# Reshaping a Helical Minibinder: A Worked Example

The target is a putative restriction endonuclease domain-containing protein from bacteria.

Target sequence: MAAESQCNEAALPYEAGTKGRYTYEDYARLPAGAPYQLIGGELVMAPSPGKRHQKILLKLAIAFERFIENNNSGELFIAPRDVYLAAKETYQPDILFIAGERVEISAEDKVNGAPDLVVEILSPSTAYYDLRKKYKVYEKYGVKEYWIVDPEENSVEVYQLSDGKFVPAARAEGTGVVDSVLLPGFRVKIEDIFKL

The site centers on a target helix that presents Ala127, Tyr128 and Leu131 beside the basic residues Arg132, Lys133, Lys136 and Lys140. Around it lie an N-terminal loop (Ala10 to Ala16), acidic residues Asp150 and Glu153, and a further patch at Asp163 to Lys165. The site therefore mixes a greasy strip, a strongly positive face and small acidic spots.

The binder is an 89-residue helical minibinder.

Starting binder sequence: GVTEEQLRKAFLREEEDYLDDVRDRRDKGMSPDDVLEELLRENVEFLRKFHAKYGDGPISEEAVEEFKKELRELLKKLIEIEEEERRRR

Folding the sequences together gives this model.
């Protein structure tokens, strides 16, 4: 099995007392293709993903797209595609899904509101944001299903929004099947997405 | 790697997030005391798990106790702010 590499150190916003001051207006002035997200008013650079992150993304996106197309369920996108959630929150989730009845939020230049389903694939440089900052914002703005994919653990955990809170809905580690609640009948055999 | 000090400082910067957490639980009928203890427990649990995975081993109990002390003081202030907001409704 190929060694997982890319970024070995977790990134944190570690400056005490410093508050993020940037808004979407600032974010929108970045050059096209600039690899940033706006998280809590901070412009957070996304380093180029590693090989394993890309392979997992590709396999999972194909599984989602096949299901969505076969069922005419809505629209699927992969990063980079901007999701505008609030003045200080514009993200580029690894995978996002918008249900067919909500596709009006999917504008040409960005998604204007919470997707129905989001997938984030962890890396050390992004984990704090995916597990904490973005997690809380996705919950607040009504993402209905949140998938956290962990290449270090070979795990997938699925959260479902219930009464404004994410609650665990499914989990598998190493081997096993994870089912979507939002997309009934969609299931992933997790060993298939983690093998190279 | 991520140090205990860096992690503690990062968590304590999240005042707006914590205030939202307080608001949500209070709106659902939890008492101020229950909100305080639940948020303290949840954030300590997350701190331990995150440091164990991304830090230099398990976080020291000294760092946990310092974080608990600081977070408790912050949460008390935020609960007072939420109570004032609620009275003004």
């Amino acid at each position: 099995m190929a060694a997982e590499s890319q970024c070995n150190e977790a990134a944190l916003p570690y400056e005490a007392g410093t508050k993020g001051r940037y808004t979407y207006e600032d974010y929108a002035r970045l050059p096209a293709g600039a690899p940033y997200q706006l998280i809590g008013g901070e412009l957070v650079m996304a380093p180029s993903p590693g090989k394993r992150h890309q392979k997992i993304l590709l396999k999972l996106a194909i599984a989602f797209e096949r299901f969505i197309e076969n069922n005419n369920s809505g629209e699927l996108f992969i990063a980079p595609r901007d999701v505008y959630l609030a003045a200080k929150e514009t993200y580029q989730p690894d995978i996002l899904f918008i249900a067919g009845e909500r596709v009006e939020i999917s504008a040409e230049d960005k998604v204007n509101g919470a997707p129905d389903l989001v997938v984030e694939i962890l890396s050390p440089s992004t984990a704090y944001y995916d597990l904490r900052k973005k997690y809380k914002v996705y919950e607040k703005y009504g993402v209905k299903e949140y998938w956290i994919v962990d290449p270090e653990e070979n795990s997938v955990e699925v959260y479902q929004l219930s009464d404004g809170k994410f609650v665990p809905a499914a989990r598998a580690e190493g081997t096993g099947v994870v089912d979507s609640v939002l997309l009934p009948g969609f299931r992933v055999k997790i060993e298939d997405i983690f093998k190279l | 790697g991520v140090t205990e000090e860096q992690l503690r400082k990062a968590f304590l910067r999240e005042e707006e997030d914590y205030l939202d957490d307080v608001r949500d639980r209070r709106d659902k009928g939890m008492s101020p005391d229950d909100v305080l203890e639940e948020l303290l427990r949840e954030n300590v649990e997350f701190l331990r798990k995150f440091h164990a995975k991304y830090g230099d081993g398990p976080i020291s109990e000294e760092a946990v106790e310092e974080f608990k002390k600081e977070l408790r003081e912050l949460l008390k202030k935020l609960i007072e702010i939420e109570e004032e907001e609620r009275r003004r409704r």

This starting design was the first baseline, and each mutant was compared with the best design so far. All structures and binding effects here are computed estimates, not measurements, and only experiments could confirm them.

## Phe11Ser, Arg13Tyr and Phe46Val

The Phe11Ser, Arg13Tyr, Phe46Val mutant, set against the baseline, was predicted to be a weaker binder of the target. In the baseline, Phe11 on helix 1 packed on the target's Tyr128 and Arg132, and Phe46 on helix 3 packed on Leu131 and Arg132. Arg13 on helix 1 hydrogen-bonded to the backbone of the target's Pro13 and packed on Glu15. Ser11 kept only a hydrogen bond from its own backbone to Arg132, Val46 touched only Arg132, and Tyr13 moved to Arg132 and Lys136 as the pose shifted. Lost hydrophobic bulk probably contributed, but the three effects could not be separated. The baseline stayed.

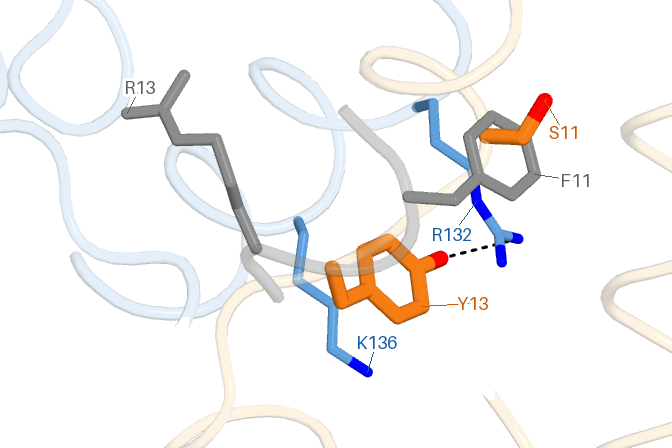
Phe11Ser and Arg13Tyr near target Arg132 and Lys136, with the old side chains gray, the new ones orange and the target's residues blue; the old binder is laid onto the new pose. These views use one predicted model apiece and draw its polar contacts as dashes; a bond that most other predictions lack is treated as absent in the text.

## Glu14Gln and Arg25Lys

The Glu14Gln, Arg25Lys pair was predicted to leave the binder far less sticky toward the target. Glu14, in a loop, had hydrogen-bonded to the target's Tyr128 and formed salt bridges with Arg132 and Lys136. Arg25, on helix 2, sat near Lys165, a like charge. The mutant had no reliable predicted placement, so its new contacts could not be read. Glutamine is neutral and cannot form those salt bridges, a likely factor, though the edits came together. Neither was kept.

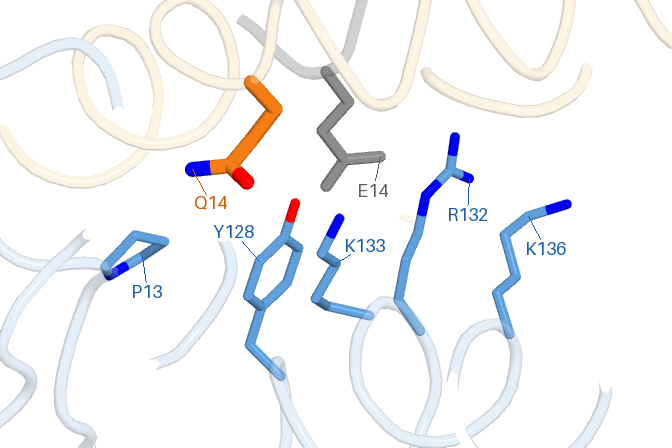
Glu14Gln beside target Pro13, Tyr128, Arg132, Lys133 and Lys136.

## Lys28Ile and Phe50Met

For Lys28Ile with Phe50Met, the reading was a probable loss in affinity. Lys28, on helix 2, had hydrogen-bonded to the backbone of the target's Asp163; Ile28 made no lasting contact. On helix 3, Met50 kept Phe50's packing on Ala127 and Tyr128 and added Leu131. The pose shifted, however, costing binder Val2 its packing on the target's Ala10 and Leu12, and Glu14 its hydrogen bond to Tyr128. Those losses may explain the result, but not which edit caused it. The baseline was unchanged.

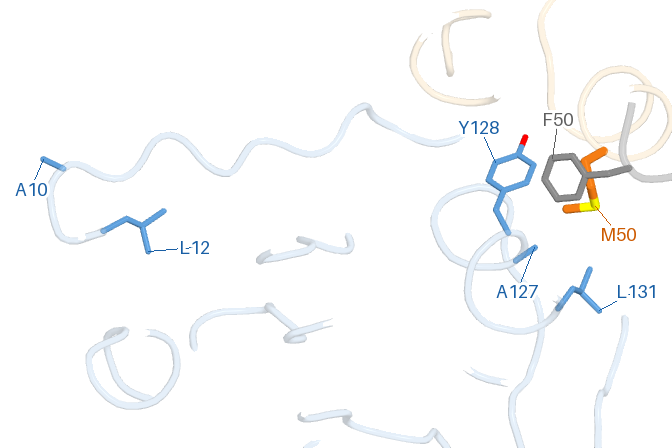
Phe50Met near target Ala10, Leu12, Ala127, Tyr128 and Leu131.

## Arg25Lys

The Arg25Lys mutant, set against the baseline, was predicted to be a roughly equivalent binder of the target. Arg25 had only sat near the like-charged Lys165, and Lys25 made no steady contact. Exchanging one positive side chain for another probably changed little. Since this edit alone cost almost nothing, suspicion for the earlier paired loss moved toward Glu14Gln. The edit was not carried forward.

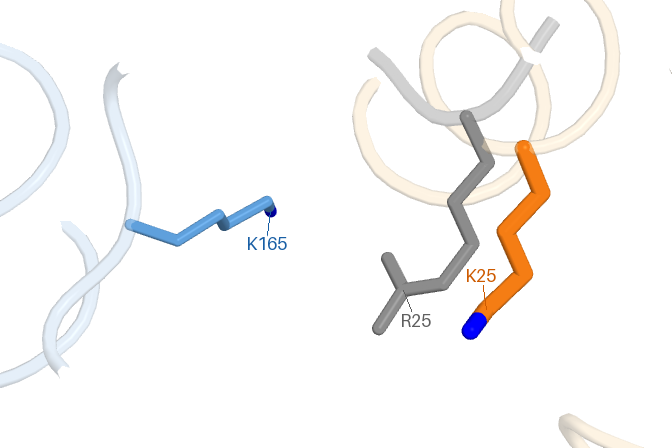
Arg25Lys near target Lys165.

## Lys28Gly

Lys28Gly was predicted to make the binder neither noticeably more nor less sticky toward the target. Gly28 has no side chain with which to replace the hydrogen bond to Asp163's backbone, and binder Asp21 also lost its salt bridge with Lys136. That the prediction barely moved suggests the Lys28 hydrogen bond contributed little. The baseline kept its lysine.

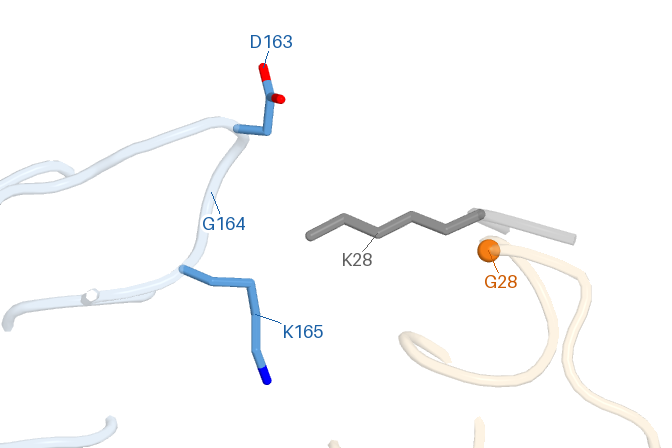
Lys28Gly near target Asp163, Gly164 and Lys165.

## Asp20Gln

For Asp20Gln, the reading was probably no real difference in affinity. Asp20, on helix 2, had formed a salt bridge with the target's Lys140. Gln20, which is polar but uncharged, made only marginal contact with that lysine. The salt bridge was probably worth little here. The baseline again stood.

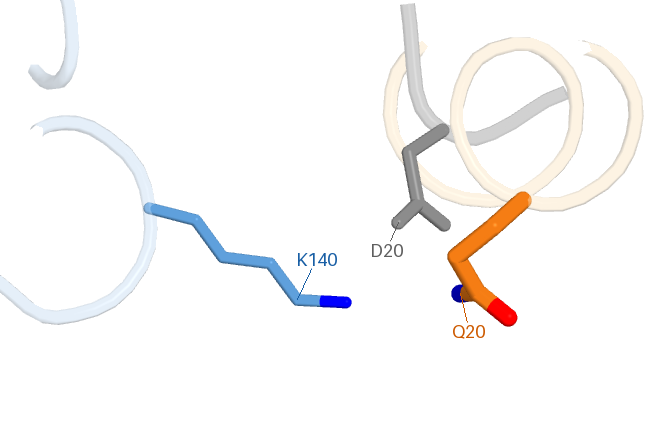
Asp20Gln facing target Lys140.

## Lys28Asp, Phe46Ile and Phe50Asp

The Lys28Asp, Phe46Ile, Phe50Asp mutant, set against the baseline, was predicted to be a far weaker binder of the target. Phe46 had packed on the target's Leu131 and Arg132, and Phe50 on Ala127 and Tyr128, while Lys28 had reached Asp163's backbone. No dependable pose emerged for the mutant. A charged aspartate at position 50 suits a greasy surface poorly, which is a plausible cause, but the three edits were not tested apart. None was kept.

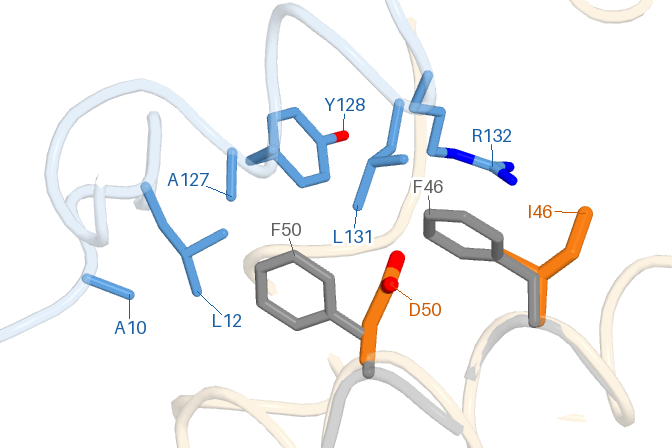
Phe46Ile and Phe50Asp near target Ala10, Leu12, Ala127, Tyr128, Leu131 and Arg132, with the mutant laid onto the earlier pose.

## Arg13Pro

Arg13Pro was predicted to make the binder far less sticky toward the target. Arg13 had hydrogen-bonded to the backbone of the target's Pro13, packed on Glu15, and formed a salt bridge with the binder's own Glu42. The mutant's placement was too uncertain to give new contacts. Proline lacks arginine's charge and reach, so those interactions were probably lost. The baseline kept Arg13.

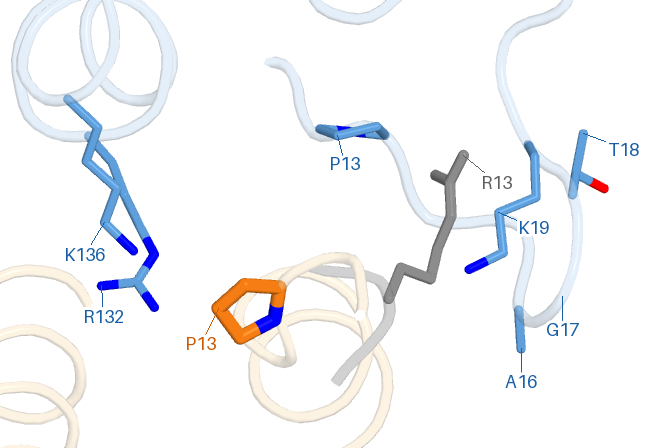
Arg13Pro near target Pro13, Ala16, Gly17, Thr18, Lys19, Arg132 and Lys136, with the mutant laid onto the earlier pose.

## Glu14Leu

For Glu14Leu, the reading was a probable large loss in affinity. The edit removed the acid that had bridged to the target's Arg132 and Lys136 and hydrogen-bonded to Tyr128. Once more, no trustworthy pose was predicted. Leucine is greasy and uncharged, so it probably left the positive surface unanswered. Glu14 remained in the baseline.

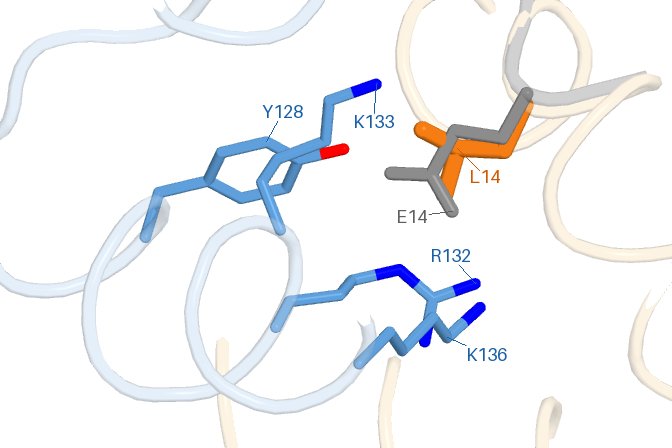
Glu14Leu beside target Tyr128, Arg132, Lys133 and Lys136, with the mutant laid onto the earlier pose.

## Tyr18Ile

The Tyr18Ile mutant, set against the baseline, was predicted to be a roughly equivalent binder of the target. Tyr18, on helix 2, had hydrogen-bonded to the target's Arg132; Ile18 made no lasting contact. Binder Glu14 lost its salt bridge with Lys136, but Asp17 gained packing on Lys133 and Phe46 gained packing on Tyr128. These gains may have offset the losses. Tyr18 was retained.

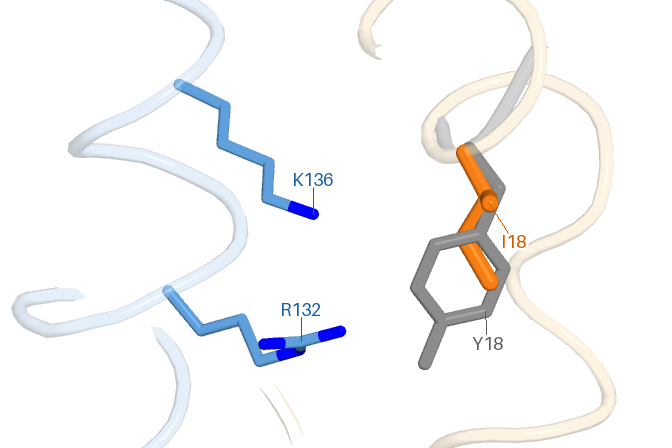
Tyr18Ile near target Arg132 and Lys136.

## Asp24Phe

Asp24Phe was predicted to make the binder stickier toward the target. Asp24, on helix 2, had made no steady contact, whereas Phe24 packed on the target's Lys165. Binder Lys28 also gained a salt bridge with Asp163, although Val2 and Tyr54 lost packing on the target's Ala10. The large aromatic ring probably helped by covering surface left open before. Asp24Phe joined the baseline.

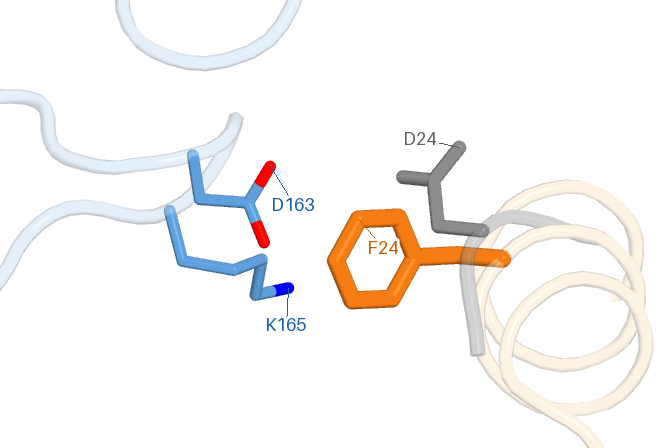
Asp24Phe near target Asp163 and Lys165.

## Arg13Tyr

For Arg13Tyr, now tested alone on the new baseline, the reading was a probable loss in affinity. Arg13 packed on the target's Gly17 in this comparison; Tyr13 packed on Tyr14 and Ala16 instead, and binder Asp17 gained packing on Lys133. Contact was thus exchanged rather than abolished. Loss of arginine's positive charge near an acidic loop residue, Glu15, may have mattered. Arg13 stayed.

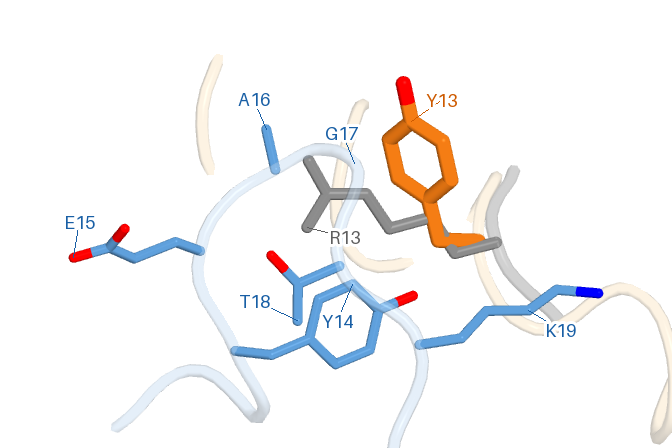
Arg13Tyr near target Tyr14, Glu15, Ala16, Gly17, Thr18 and Lys19.

## Asp20Val, Phe50Met and Lys53Asp

The Asp20Val, Phe50Met, Lys53Asp mutant, set against the baseline, was predicted to be a far weaker binder of the target. Asp20 had bridged to the target's Lys140, Phe50 had packed on Ala127, Tyr128 and Leu131, and Lys53, on helix 3, had bridged to Asp150 and Glu153. The mutant gave no reliable pose. Lys53Asp would set an acid against acids, a likely source of repulsion, but its share remained unresolved. All three edits were dropped.

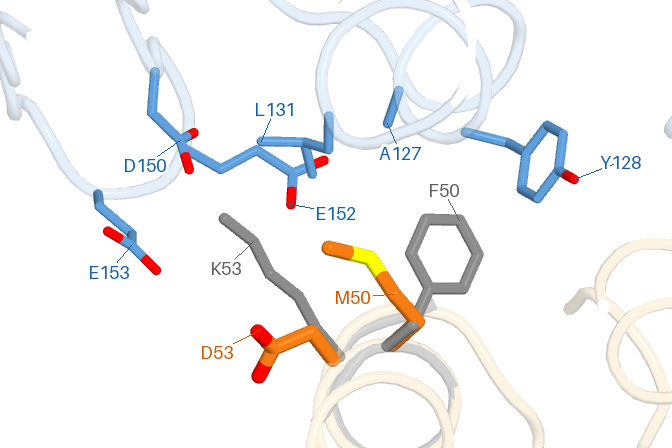
Phe50Met and Lys53Asp near target Ala127, Tyr128, Leu131, Asp150, Glu152 and Glu153, with the mutant laid onto the earlier pose.

## Lys9Glu, Glu38Gln and Glu80Lys

Together, Lys9Glu, Glu38Gln and Glu80Lys were predicted to make the binder stickier toward the target. These positions, on helices 1, 3 and 4, made no steady target contact before or after. Elsewhere, binder Ala10 lost packing on Tyr128 and Asp21 lost its salt bridge with Lys136. The contacts do not explain the gain, and no single edit can claim it. All three joined the baseline.

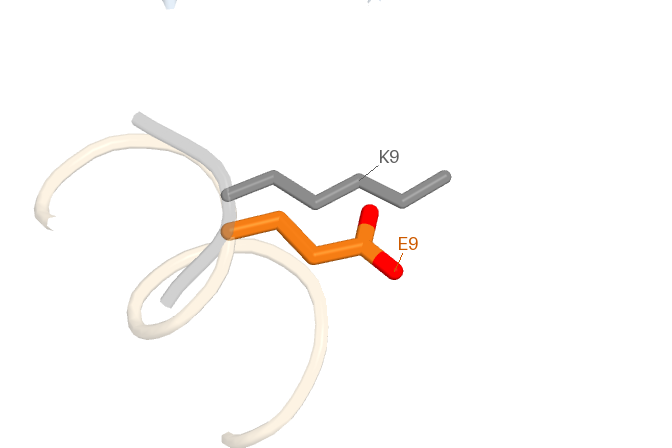
Lys9Glu on binder helix 1, with no target residue close enough to be drawn.

## Phe11Met and Pro32Ile

For Phe11Met with Pro32Ile, the reading was a probable gain in affinity. Met11 packed on the same target residues as Phe11, Tyr128 and Arg132. Position 32, on helix 3, touched nothing on the target in either form. Phe46 gained packing on Tyr128 while Phe50 lost Leu131. Met11 preserved a greasy contact, but the contacts do not show why the pair improved. Both edits were carried forward.

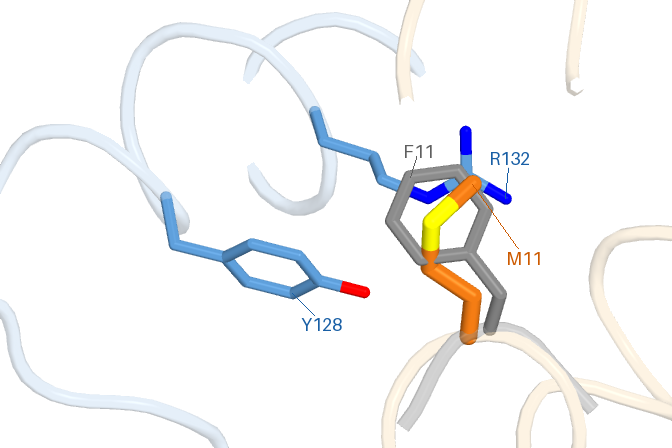
Phe11Met near target Tyr128 and Arg132.

## The final design

This last mutant was the best overall, and was predicted to bind far better than the starting design. It combined Asp24Phe, Lys9Glu, Glu38Gln, Glu80Lys, Phe11Met and Pro32Ile.

Final binder sequence: GVTEEQLREAMLREEEDYLDDVRFRRDKGMSIDDVLEQLLRENVEFLRKFHAKYGDGPISEEAVEEFKKELRELLKKLIKIEEEERRRR

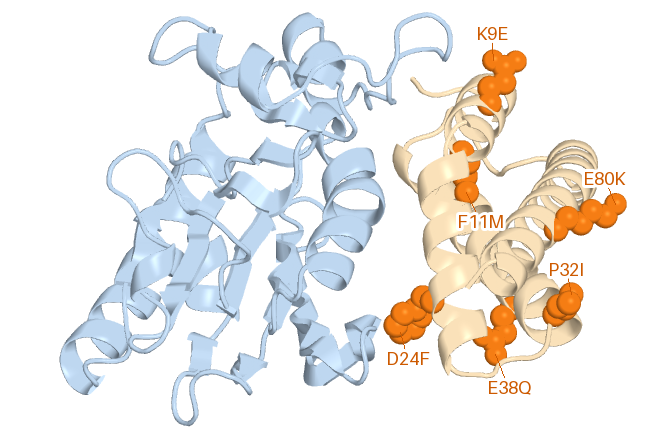
The whole final complex, with the target pale blue, the binder pale orange and the side chains that differ from the start shown as orange spheres.

## What this target wants from a binder

The predictions favor an acid at binder position 14, facing the target's Arg132 and Lys136; neither a neutral polar nor a greasy replacement was tolerated. They favor arginine at 13, near the target's N-terminal loop, over tyrosine or proline.

Greasy side chains suit positions 11, 46 and 50, which cover Tyr128, Leu131 and their neighbors. Methionine was acceptable at 11 in its pairing, while the cost of edits at 46 and 50 was never isolated. At 24, a large aromatic was favored over aspartate, beside Lys165. Lysine at 53 matches the acidic Asp150 and Glu153, and an acid there is best avoided, though that advice rests on a combined mutant.

Positions 18, 20, 25 and 28 each tolerated a single edit with little predicted change, so a visible hydrogen bond or salt bridge is not always worth much. Finally, the gains that included positions 9, 32, 38 and 80 show that residues away from the interface can accompany improvement for reasons the contacts do not reveal.